Substitutions in a minibinder against UPF0178 protein EV213_103311

The target is UPF0178 protein EV213_103311 from Bacillales.

Target sequence: MSVFVDADACPVKDEVLQVSREYGIRVVFVASYSHFSPSAIGHWIYVDSAKESADMYIVNHVAENDVAITDDYGLAGLLLPKRVYVLTSRGKSIHEGNITLHLNQRFLSQKARMAGQRSKGPTAIKQSDKAHFATALDTLLAKLASAADREAE

Starting binder sequence: MLSDKEKARRLVELYREGKRAAEAKDKEAIVRINDEGNELEADFLPELERVGELLERAIEEGDAEVAAVFFALYYGVDLPEELVDEIERLIRRQ

Modelled complex:
């Protein structure tokens, strides 16, 4: 099992690495070349600058029961049929029961921007938000590690 | 066959090469640098206790660049130039 991170806009990459290594779980950060950071630590895959290339890399390389970190609900919609667990940078789990609501919200916000209406953009992530995310990821990985142990069931 | 210290020094070199490659927008260099960095880091990322010992030894030996690499790996943080400078200052105070 691995954790894939849509890293072009991920504000919690340090938290992903720090939490995941406590479970011995491999983390793969996927980003476009325009976001190359020579100081970054971790296992990084850089793709062409087209954002669809980073998305397609993740879709093409995830396996069943992998975890993906992304705020892109379009990508989440492609991952859920593959039985991939999706967690946002704010610590929200995206699953079949709630993805339609999130897609509708995104569609309506996008329509408002195209009509010239100002929509409320995402607020800057705070340190307490990062702690919330870390707790959510830890809870998810603990659950998945327990389920893996019970697979000998 | 690189020792742990030699791997850390190579990672510092890759950081500096990566800065130049990013400034030059040299995509082929970025790929090479990233691939080598991933390879060198692979043994350290899951080995928190061992990295902590390597960090302490690097500080005792006064090797700021090696200490900066193991600090970044130990705490899971980026390796910017300011980190090397800050560690060098701490070593000099001893």
């Amino acid at each position: 099992m691995s954790v894939f991170v849509d890293a072009d806009a991920c504000p919690v990459k340090d938290e992903v690495l720090q939490v995941s290594r406590e479970y011995g779980i491999r983390v793969v950060f996927v980003a476009s070349y325009s976001h190359f950071s020579p100081s970054a630590i971790g296992h990084w895959i850089y793709v062409d600058s087209a954002k669809e290339s980073a998305d397609m890399y993740i879709v093409n390389h995830v396996a069943e029961n992998d975890v993906a970190i992304t705020d892109d609900y379009g990508l989440a919609g492609l991952l859920l049929p593959k039985r991939v667990y999706v967690l946002t940078s704010r610590g929200k789990s995206i699953h079949e029961g709630n993805i339609t609501l999130h897609l509708n919200q995104r569609f309506l916000s996008q329509k408002a921007r195209m009509a010239g209406q100002r929509s409320k953009g995402p607020t800057a992530i705070k340190q307490s938000d990062k702690a919330h995310f870390a707790t959510a990821l830890d809870t998810l990985l603990a659950k998945l590690a327990s389920a893996a142990d019970r697979e000998a069931e | 066959m690189l020792s742990d210290k030699e791997k850390a020094r190579r990672l510092v070199e890759l950081y500096r090469e990566g800065k130049r490659a990013a400034e030059a927008k040299d995509k082929e260099a970025i790929v090479r640098i990233n691939d080598e960095g991933n390879e060198l880091e692979a043994d350290f990322l899951p080995e928190l206790e061992r990295v902590g010992e390597l960090l302490e030894r690097a500080i005792e030996e006064g090797d700021a660049e090696v200490a900066a690499v193991f600090f970044a790996l130990y705490y899971g943080v980026d390796l910017p130039e300011e980190l090397v400078d800050e560690i060098e200052r701490l070593i000099r105070r001893q």

The structures and effects described here are predictions from a structural model, and none has been verified by experiment.

The first mutant is Tyr75Asp, in helix 4 of the starting binder, which serves as the initial reference. The main chain of Tyr75 hydrogen-bonds to target Gln18. The binder with Tyr75Asp should bind the target far less avidly than the reference. No reliable bound arrangement emerges. Aspartate could make the same main-chain bond, so the cost may come from putting a charge where a largely hydrophobic side chain supports the helix.

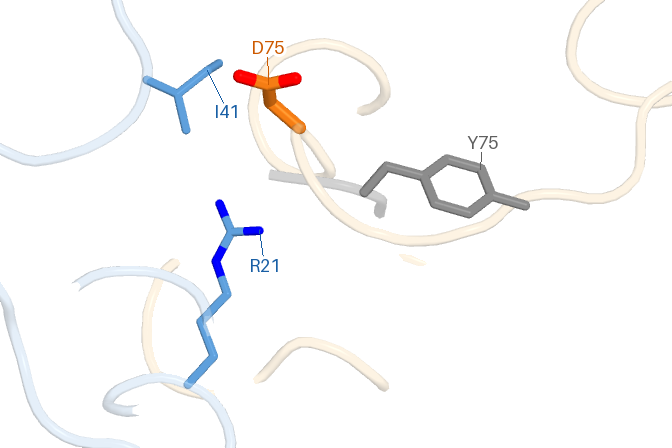
Tyr75Asp near target Arg21 and Ile41, with the old side chain in gray, the new one in orange and target residues in blue. Each close-up shows one of several predicted models, with close polar atoms joined by dashes; some don't hold up in repeat predictions, and the text doesn't count them.

The next mutant pairs Asn34Met in helix 2 with Leu48Pro in helix 3. Asn34 hydrogen-bonds to the backbone of target Trp44 and lies against target Trp44 and Tyr46, while Leu48 grazes target Arg21. The variant looks like a much worse binder than the reference. Its placement is uncertain. Methionine lacks the hydrogen-bonding amide and proline can disrupt a helix, so either could be responsible.

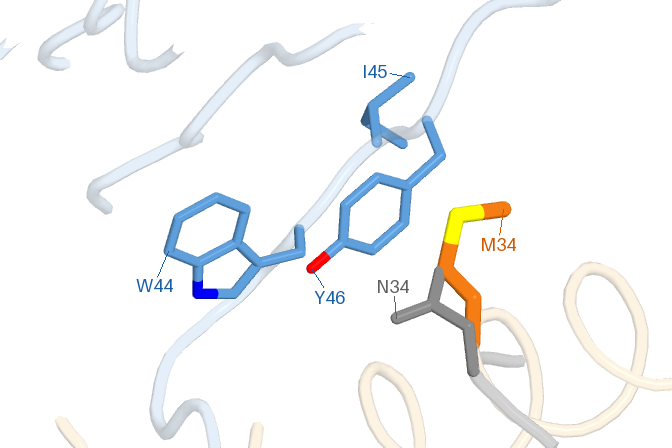
Asn34Met with target Trp44, Ile45 and Tyr46.

Leu48Arg comes with Leu73Asp. Leu48 only brushes target Arg21, whereas Leu73, in helix 4, bonds to that arginine through its main chain and rests on target Ile41. With both substitutions, the binder likely ranks far below the reference. The model cannot dock it convincingly. Arg48 may repel the target's arginine, and Asp73 would be a poor neighbor for its isoleucine.

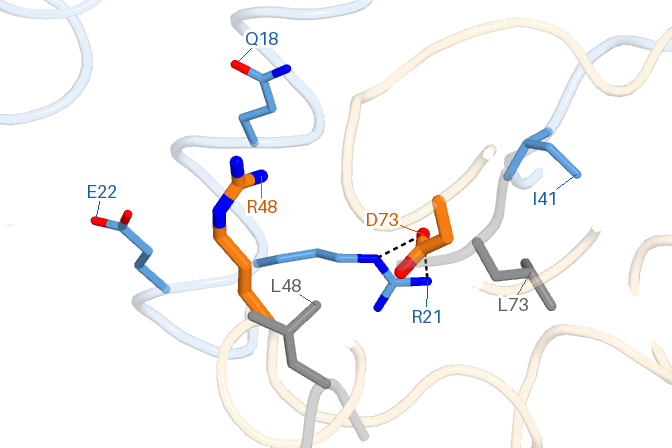
Leu73Asp and Leu48Arg with target Gln18, Arg21, Glu22 and Ile41.

Ile30Leu changes a helix 2 residue that sits against target Tyr33 and Phe36. If it is engineered into this binder, the target is predicted to find it a much looser partner. No dependable complex appears. Both side chains are hydrophobic and equal in size, so the branching of isoleucine may matter to the fit.

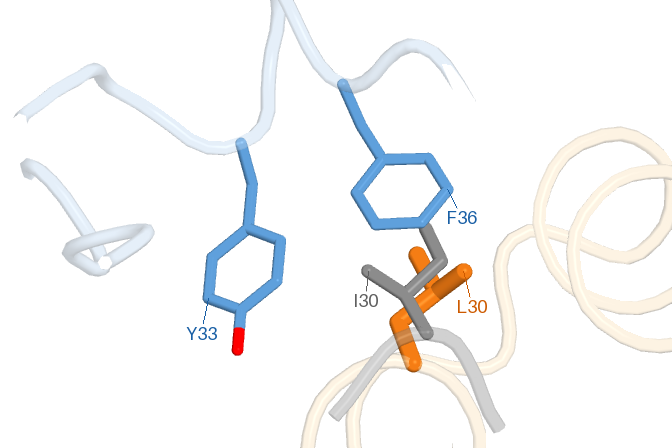
Ile30Leu with target Tyr33 and Phe36.

Gly18Met in helix 1 is combined with Lys27Asn in helix 2. Gly18 lightly contacts target Phe36 and Pro38, and Lys27 forms a salt bridge with target Asp48. This binder should bind far less avidly than the reference. Its position on the target is unresolved. Asparagine cannot keep the salt bridge, and methionine may crowd the space that glycine leaves open.

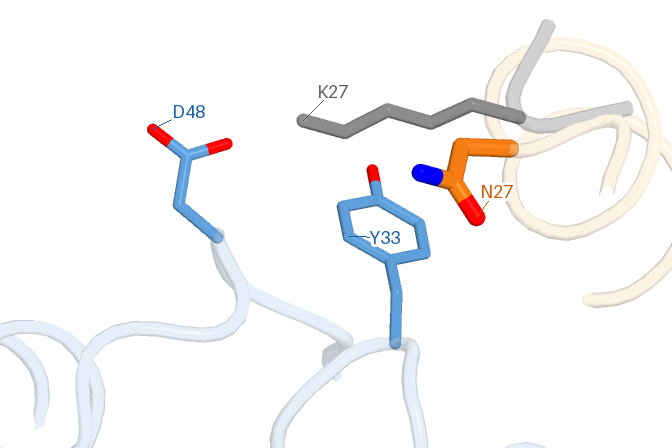
Lys27Asn, overlaid on the reference pose, with target Tyr33 and Asp48.

Val31Ala and Leu73Met follow together. Val31, in helix 2, touches target Tyr33, and Leu73 meets target Arg21 and Ile41. The variant looks like a worse binder than the reference. There is no trustworthy pose from which to read contacts. Alanine offers the tyrosine less surface and methionine is more flexible than leucine, but their effects cannot be separated.

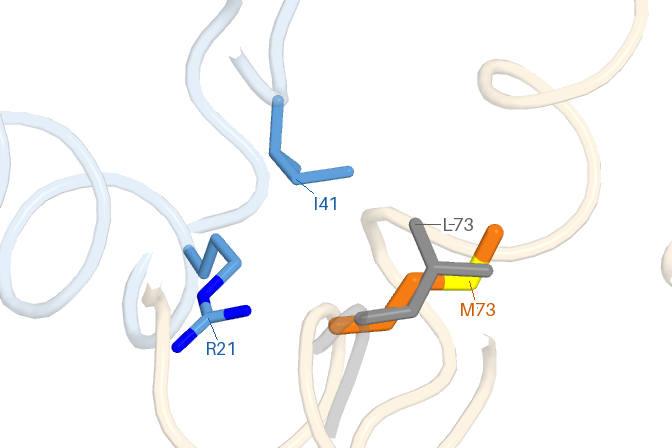
Leu73Met with target Arg21 and Ile41.

Asn38His is paired with Ala72Ser. Asn38, in helix 2, lies against target His43 and hydrogen-bonds to the backbone of target Trp44. Ala72, in helix 4, touches target Ile41. With this pair, the binder likely ranks far below the reference. The binding mode is unclear. A ring may fit badly beside the target's strand, or a hydroxyl may be unwelcome beside its isoleucine.

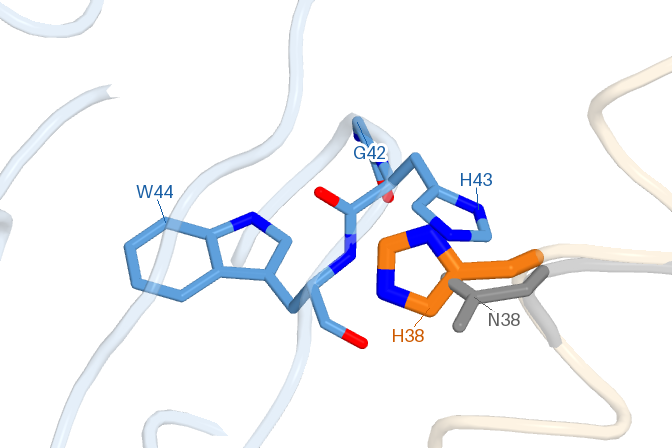
Asn38His, overlaid on the reference pose, with target Gly42, His43 and Trp44.

Ile30Tyr returns to the position facing target Tyr33 and Phe36. The target is expected to find this mutant a looser partner than the reference. Again no firm pose results. Taken with leucine, this suggests that the site favors the particular shape of isoleucine, for which an aromatic ring is no substitute.

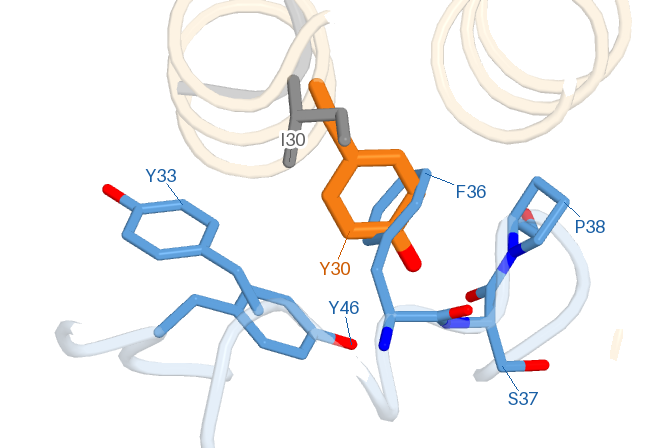
Ile30Tyr, overlaid on the reference pose, with target Tyr33, Phe36, Pro38 and Tyr46.

Pro46Leu lies in the loop after helix 2, where the proline makes no lasting contact with the target. The binder with Pro46Leu should bind far more avidly than the reference. Leu46 settles against target Arg21 and Gly24. It probably extends the interface by covering the nonpolar stem of the arginine and the exposed surface at the glycine, and removing proline may also free the loop. This mutant becomes the reference.

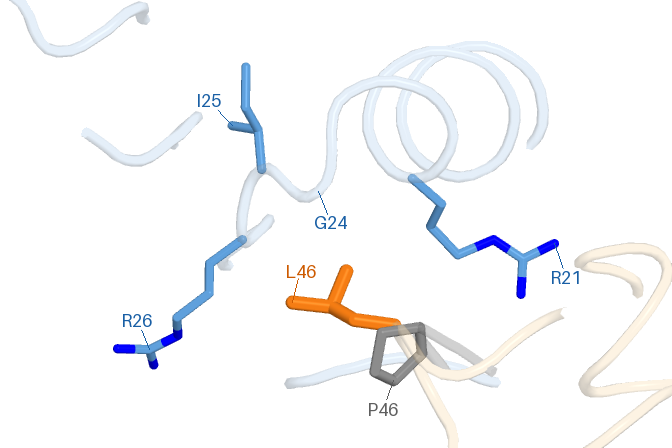
Pro46Leu with target Arg21, Gly24, Ile25 and Arg26.

Phe44Tyr and Gly76Leu are added together. Phe44, in helix 2, has no persistent target contact, and Gly76, in the loop after helix 4, skims target Asp14, Leu17, Gln18 and Arg21. The variant looks like a better binder than the reference. Tyr44 still makes no stable contact, while Leu76 nestles against target Leu17, Gln18 and Arg21. Binder Tyr75 loses its bond to target Gln18, and binder Asp78 is no longer close to the like charge of target Asp14. Leucine covering the target's helix is a plausible explanation, though neither substitution is tested alone. Both are carried into the new reference.

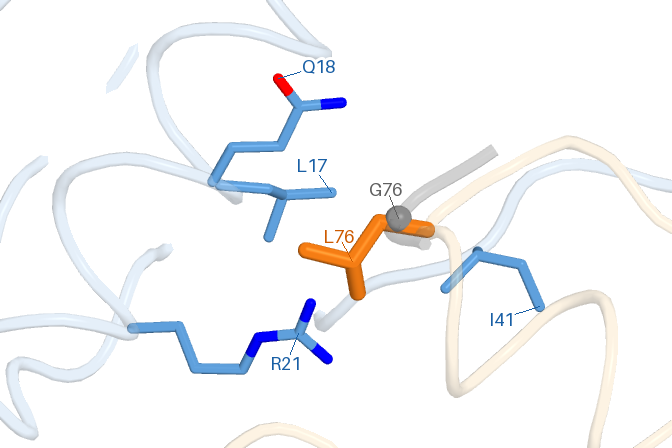
Gly76Leu with target Leu17, Gln18, Arg21 and Ile41.

Leu45Gly removes a loop side chain that rests on target Gly42. With it, the binder likely ranks far below the reference. Gly45 makes only a glancing contact with target Arg21, and binder Glu41 loses touch with target Ile41. The likely costs are a gap over the target's glycine and a floppier binder loop.

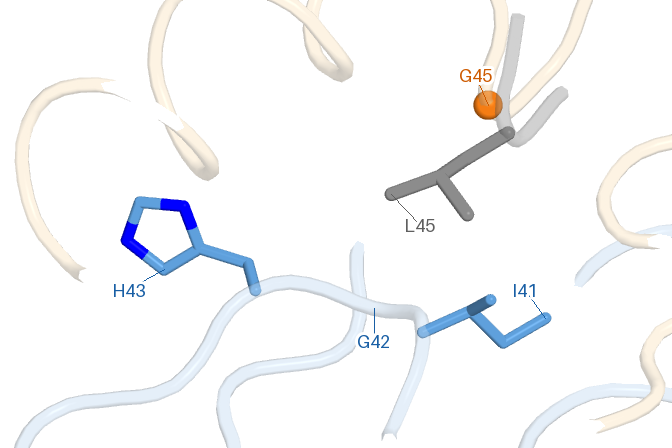
Leu45Gly with target Ile41, Gly42 and His43.

Asn38Asp alters the residue that meets target His43 and the backbone of target Trp44. If it is introduced, the target is predicted to find the binder a much looser partner. The mutant has no well-defined bound position. Since the shape hardly changes, a carboxylate probably suits this strand edge less well than a neutral amide.

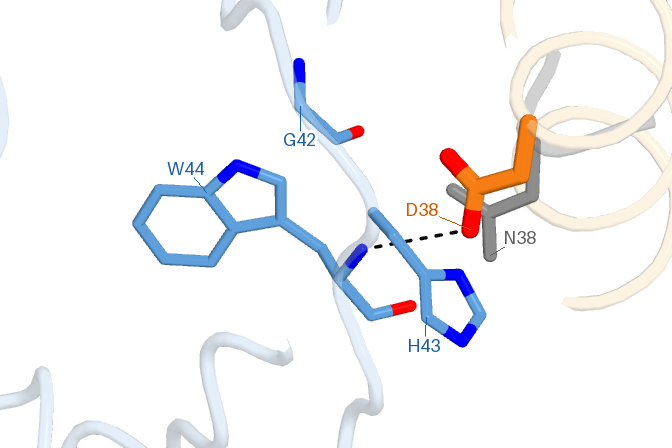
Asn38Asp with target Gly42, His43 and Trp44.

Lys27Ser comes with Leu79Lys. In the current reference, Lys27 touches target Tyr33 as well as pairing with target Asp48, and Leu79, in a loop, shares a backbone hydrogen bond with target Ser39. This binder should bind less avidly than the reference. Ser27 loses the salt bridge and hardly reaches the tyrosine. Lys79 keeps the backbone bond and adds contact with target Ile41, which binder Glu41 stops touching. The missing salt bridge is a plausible cause, but Lys79 may contribute.

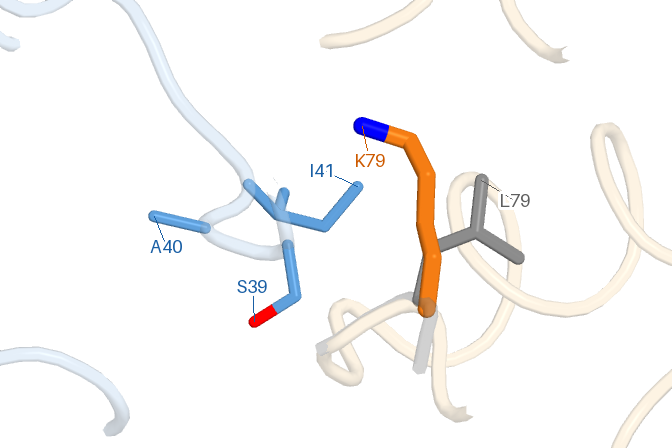
Leu79Lys with target Ser39, Ala40 and Ile41.

Glu41Gln changes a helix 2 residue that leans on target Ile41 and hydrogen-bonds to the backbone of target Gly42. The variant looks like a better binder than the reference. Gln41 keeps the hydrogen bond but gives up the isoleucine contact, and binder Tyr75 regains its bond to target Gln18. A neutral amide may be easier than a carboxylate to bury against the target's backbone. This mutant becomes the reference.

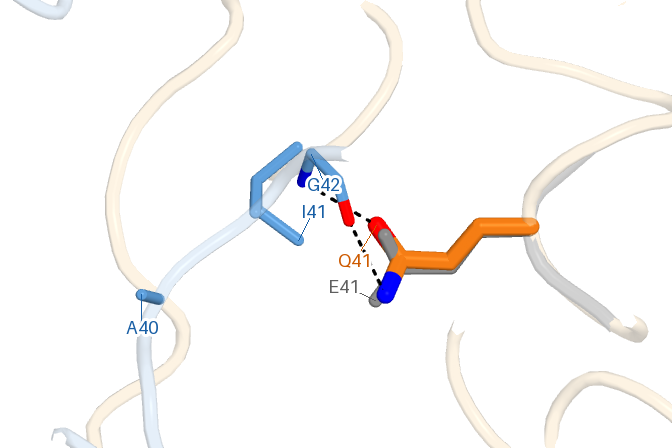
Glu41Gln with target Ala40, Ile41 and Gly42.

Asn38Glu revisits the contact with target His43 and Trp44. With it, the binder likely ranks far below the reference. Glu38 retains both interactions and adds a hydrogen bond to the histidine, while binder Lys19 loses contact with target Pro38. The local contacts do not explain the drop. As with aspartate, the charge may be costly, and the extra length may shift the binder.

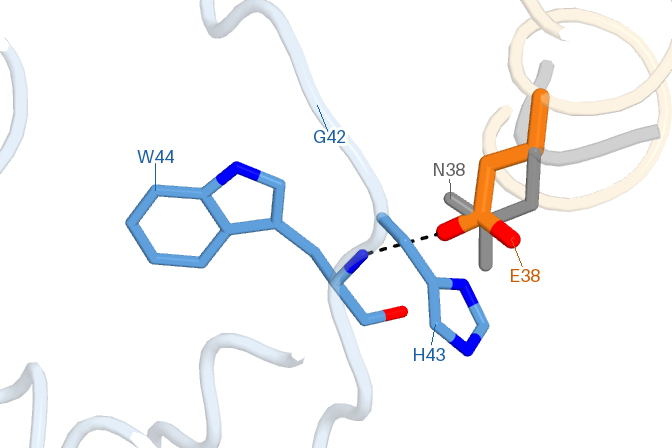
Asn38Glu with target Gly42, His43 and Trp44.

Leu45Arg and Leu76Pro change two loop leucines, the first lying on target Gly42 and the second on target Leu17, Gln18 and Arg21. The target is expected to find this mutant a much looser partner than the reference. Arg45 leaves the glycine and lies against the like-charged target Arg26. Pro76 keeps target Leu17 and Gln18 but loses target Arg21. Repulsion and reduced packing may both contribute.

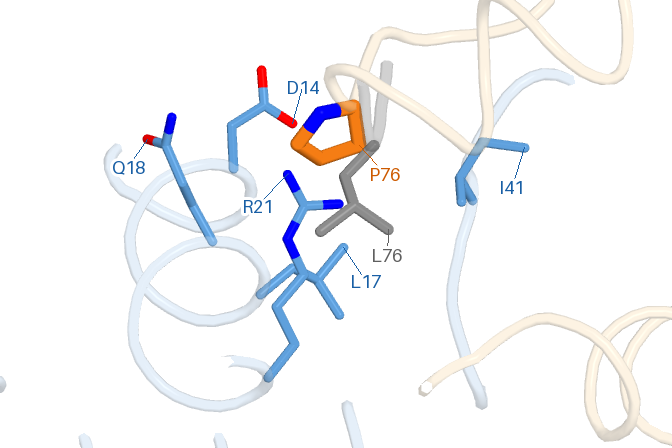
Leu76Pro with target Asp14, Leu17, Gln18, Arg21 and Ile41.

Ile30Leu is now combined with Asn38Gln. Ile30 faces target Tyr33 and Phe36, and Asn38 engages target His43 and Trp44. This binder should bind far less avidly than the reference. Leu30 keeps both aromatic neighbors, and Gln38 adds hydrogen bonds to target His43 and the backbone of target Gly42, but binder Ala22 loses target Phe36. Ile30Leu alone is already predicted to be very costly, so the effect of glutamine is uncertain. The added bonds do not rescue the pair.

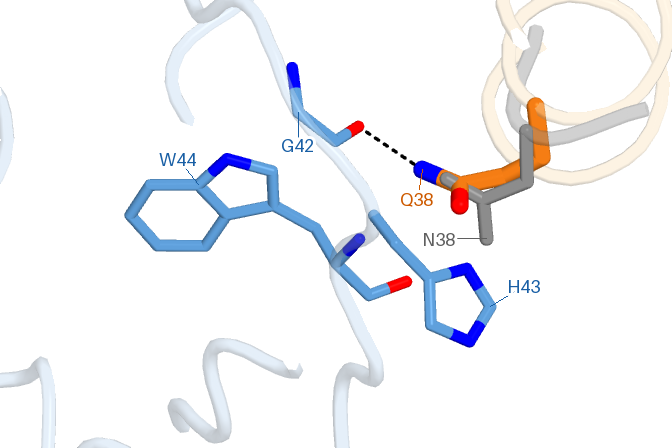
Asn38Gln with target Gly42, His43 and Trp44.

Tyr75Met replaces the residue whose main chain bonds to target Gln18. The variant looks like neither a better nor a worse binder than the reference. Met75 keeps that bond. Together with the aspartate result, this suggests that the position accepts a large nonpolar side chain and does not need a ring. The reference keeps Tyr75.

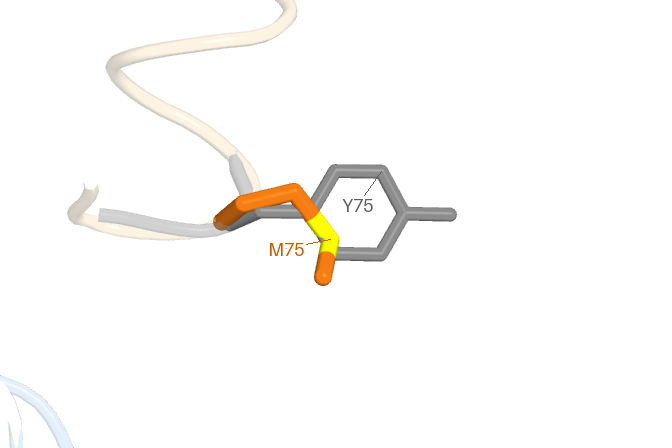
Tyr75Met, with no target residue close enough to be drawn.

The best design carries Glu41Gln, Phe44Tyr, Pro46Leu and Gly76Leu. It is predicted to bind far better than the starting design, with a confidently modelled interface.

Final binder sequence: MLSDKEKARRLVELYREGKRAAEAKDKEAIVRINDEGNELQADYLLELERVGELLERAIEEGDAEVAAVFFALYYLVDLPEELVDEIERLIRRQ

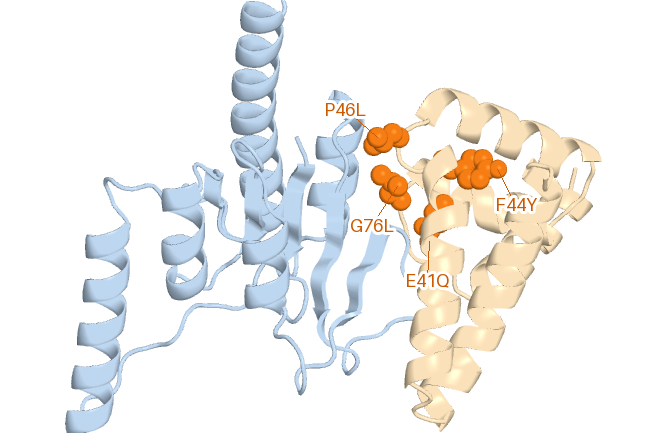
The final complex, with the target in pale blue, the binder in pale orange and the side chains that differ from the start as orange spheres.

The predictions favor a binder that meets the target's backbone at Gly42 and Trp44 with neutral amides, here Asn34, Asn38 and Gln41. They also favor leucines in the binder's loops: Leu45 over target Gly42, Leu46 against target Arg21, Gly24 and Ile25, and probably Leu76 against target Leu17, Gln18 and Arg21. Target Tyr33 and Phe36 are best served by isoleucine at binder position 30. On the weaker evidence of paired substitutions, the binder should also keep Lys27 for target Asp48, Val31 for target Tyr33, and nonpolar Ala72 and Leu73 for target Ile41. Main-chain bonds from binder residues 73 to 75 to target Arg21 and Gln18, and from residue 79 to target Ser39, hold the remaining edge, with either tyrosine or methionine acceptable at 75.

The predictions disfavor acidic side chains at binder positions 38, 41 and 75, glycine at 45, and leucine or tyrosine at 30. Positive charge near the target's arginines and proline at 48 or 76 are also suspect, although they appear only in pairs. Extra hydrogen bonds from a longer side chain at 38 bring no predicted benefit over the compact asparagine.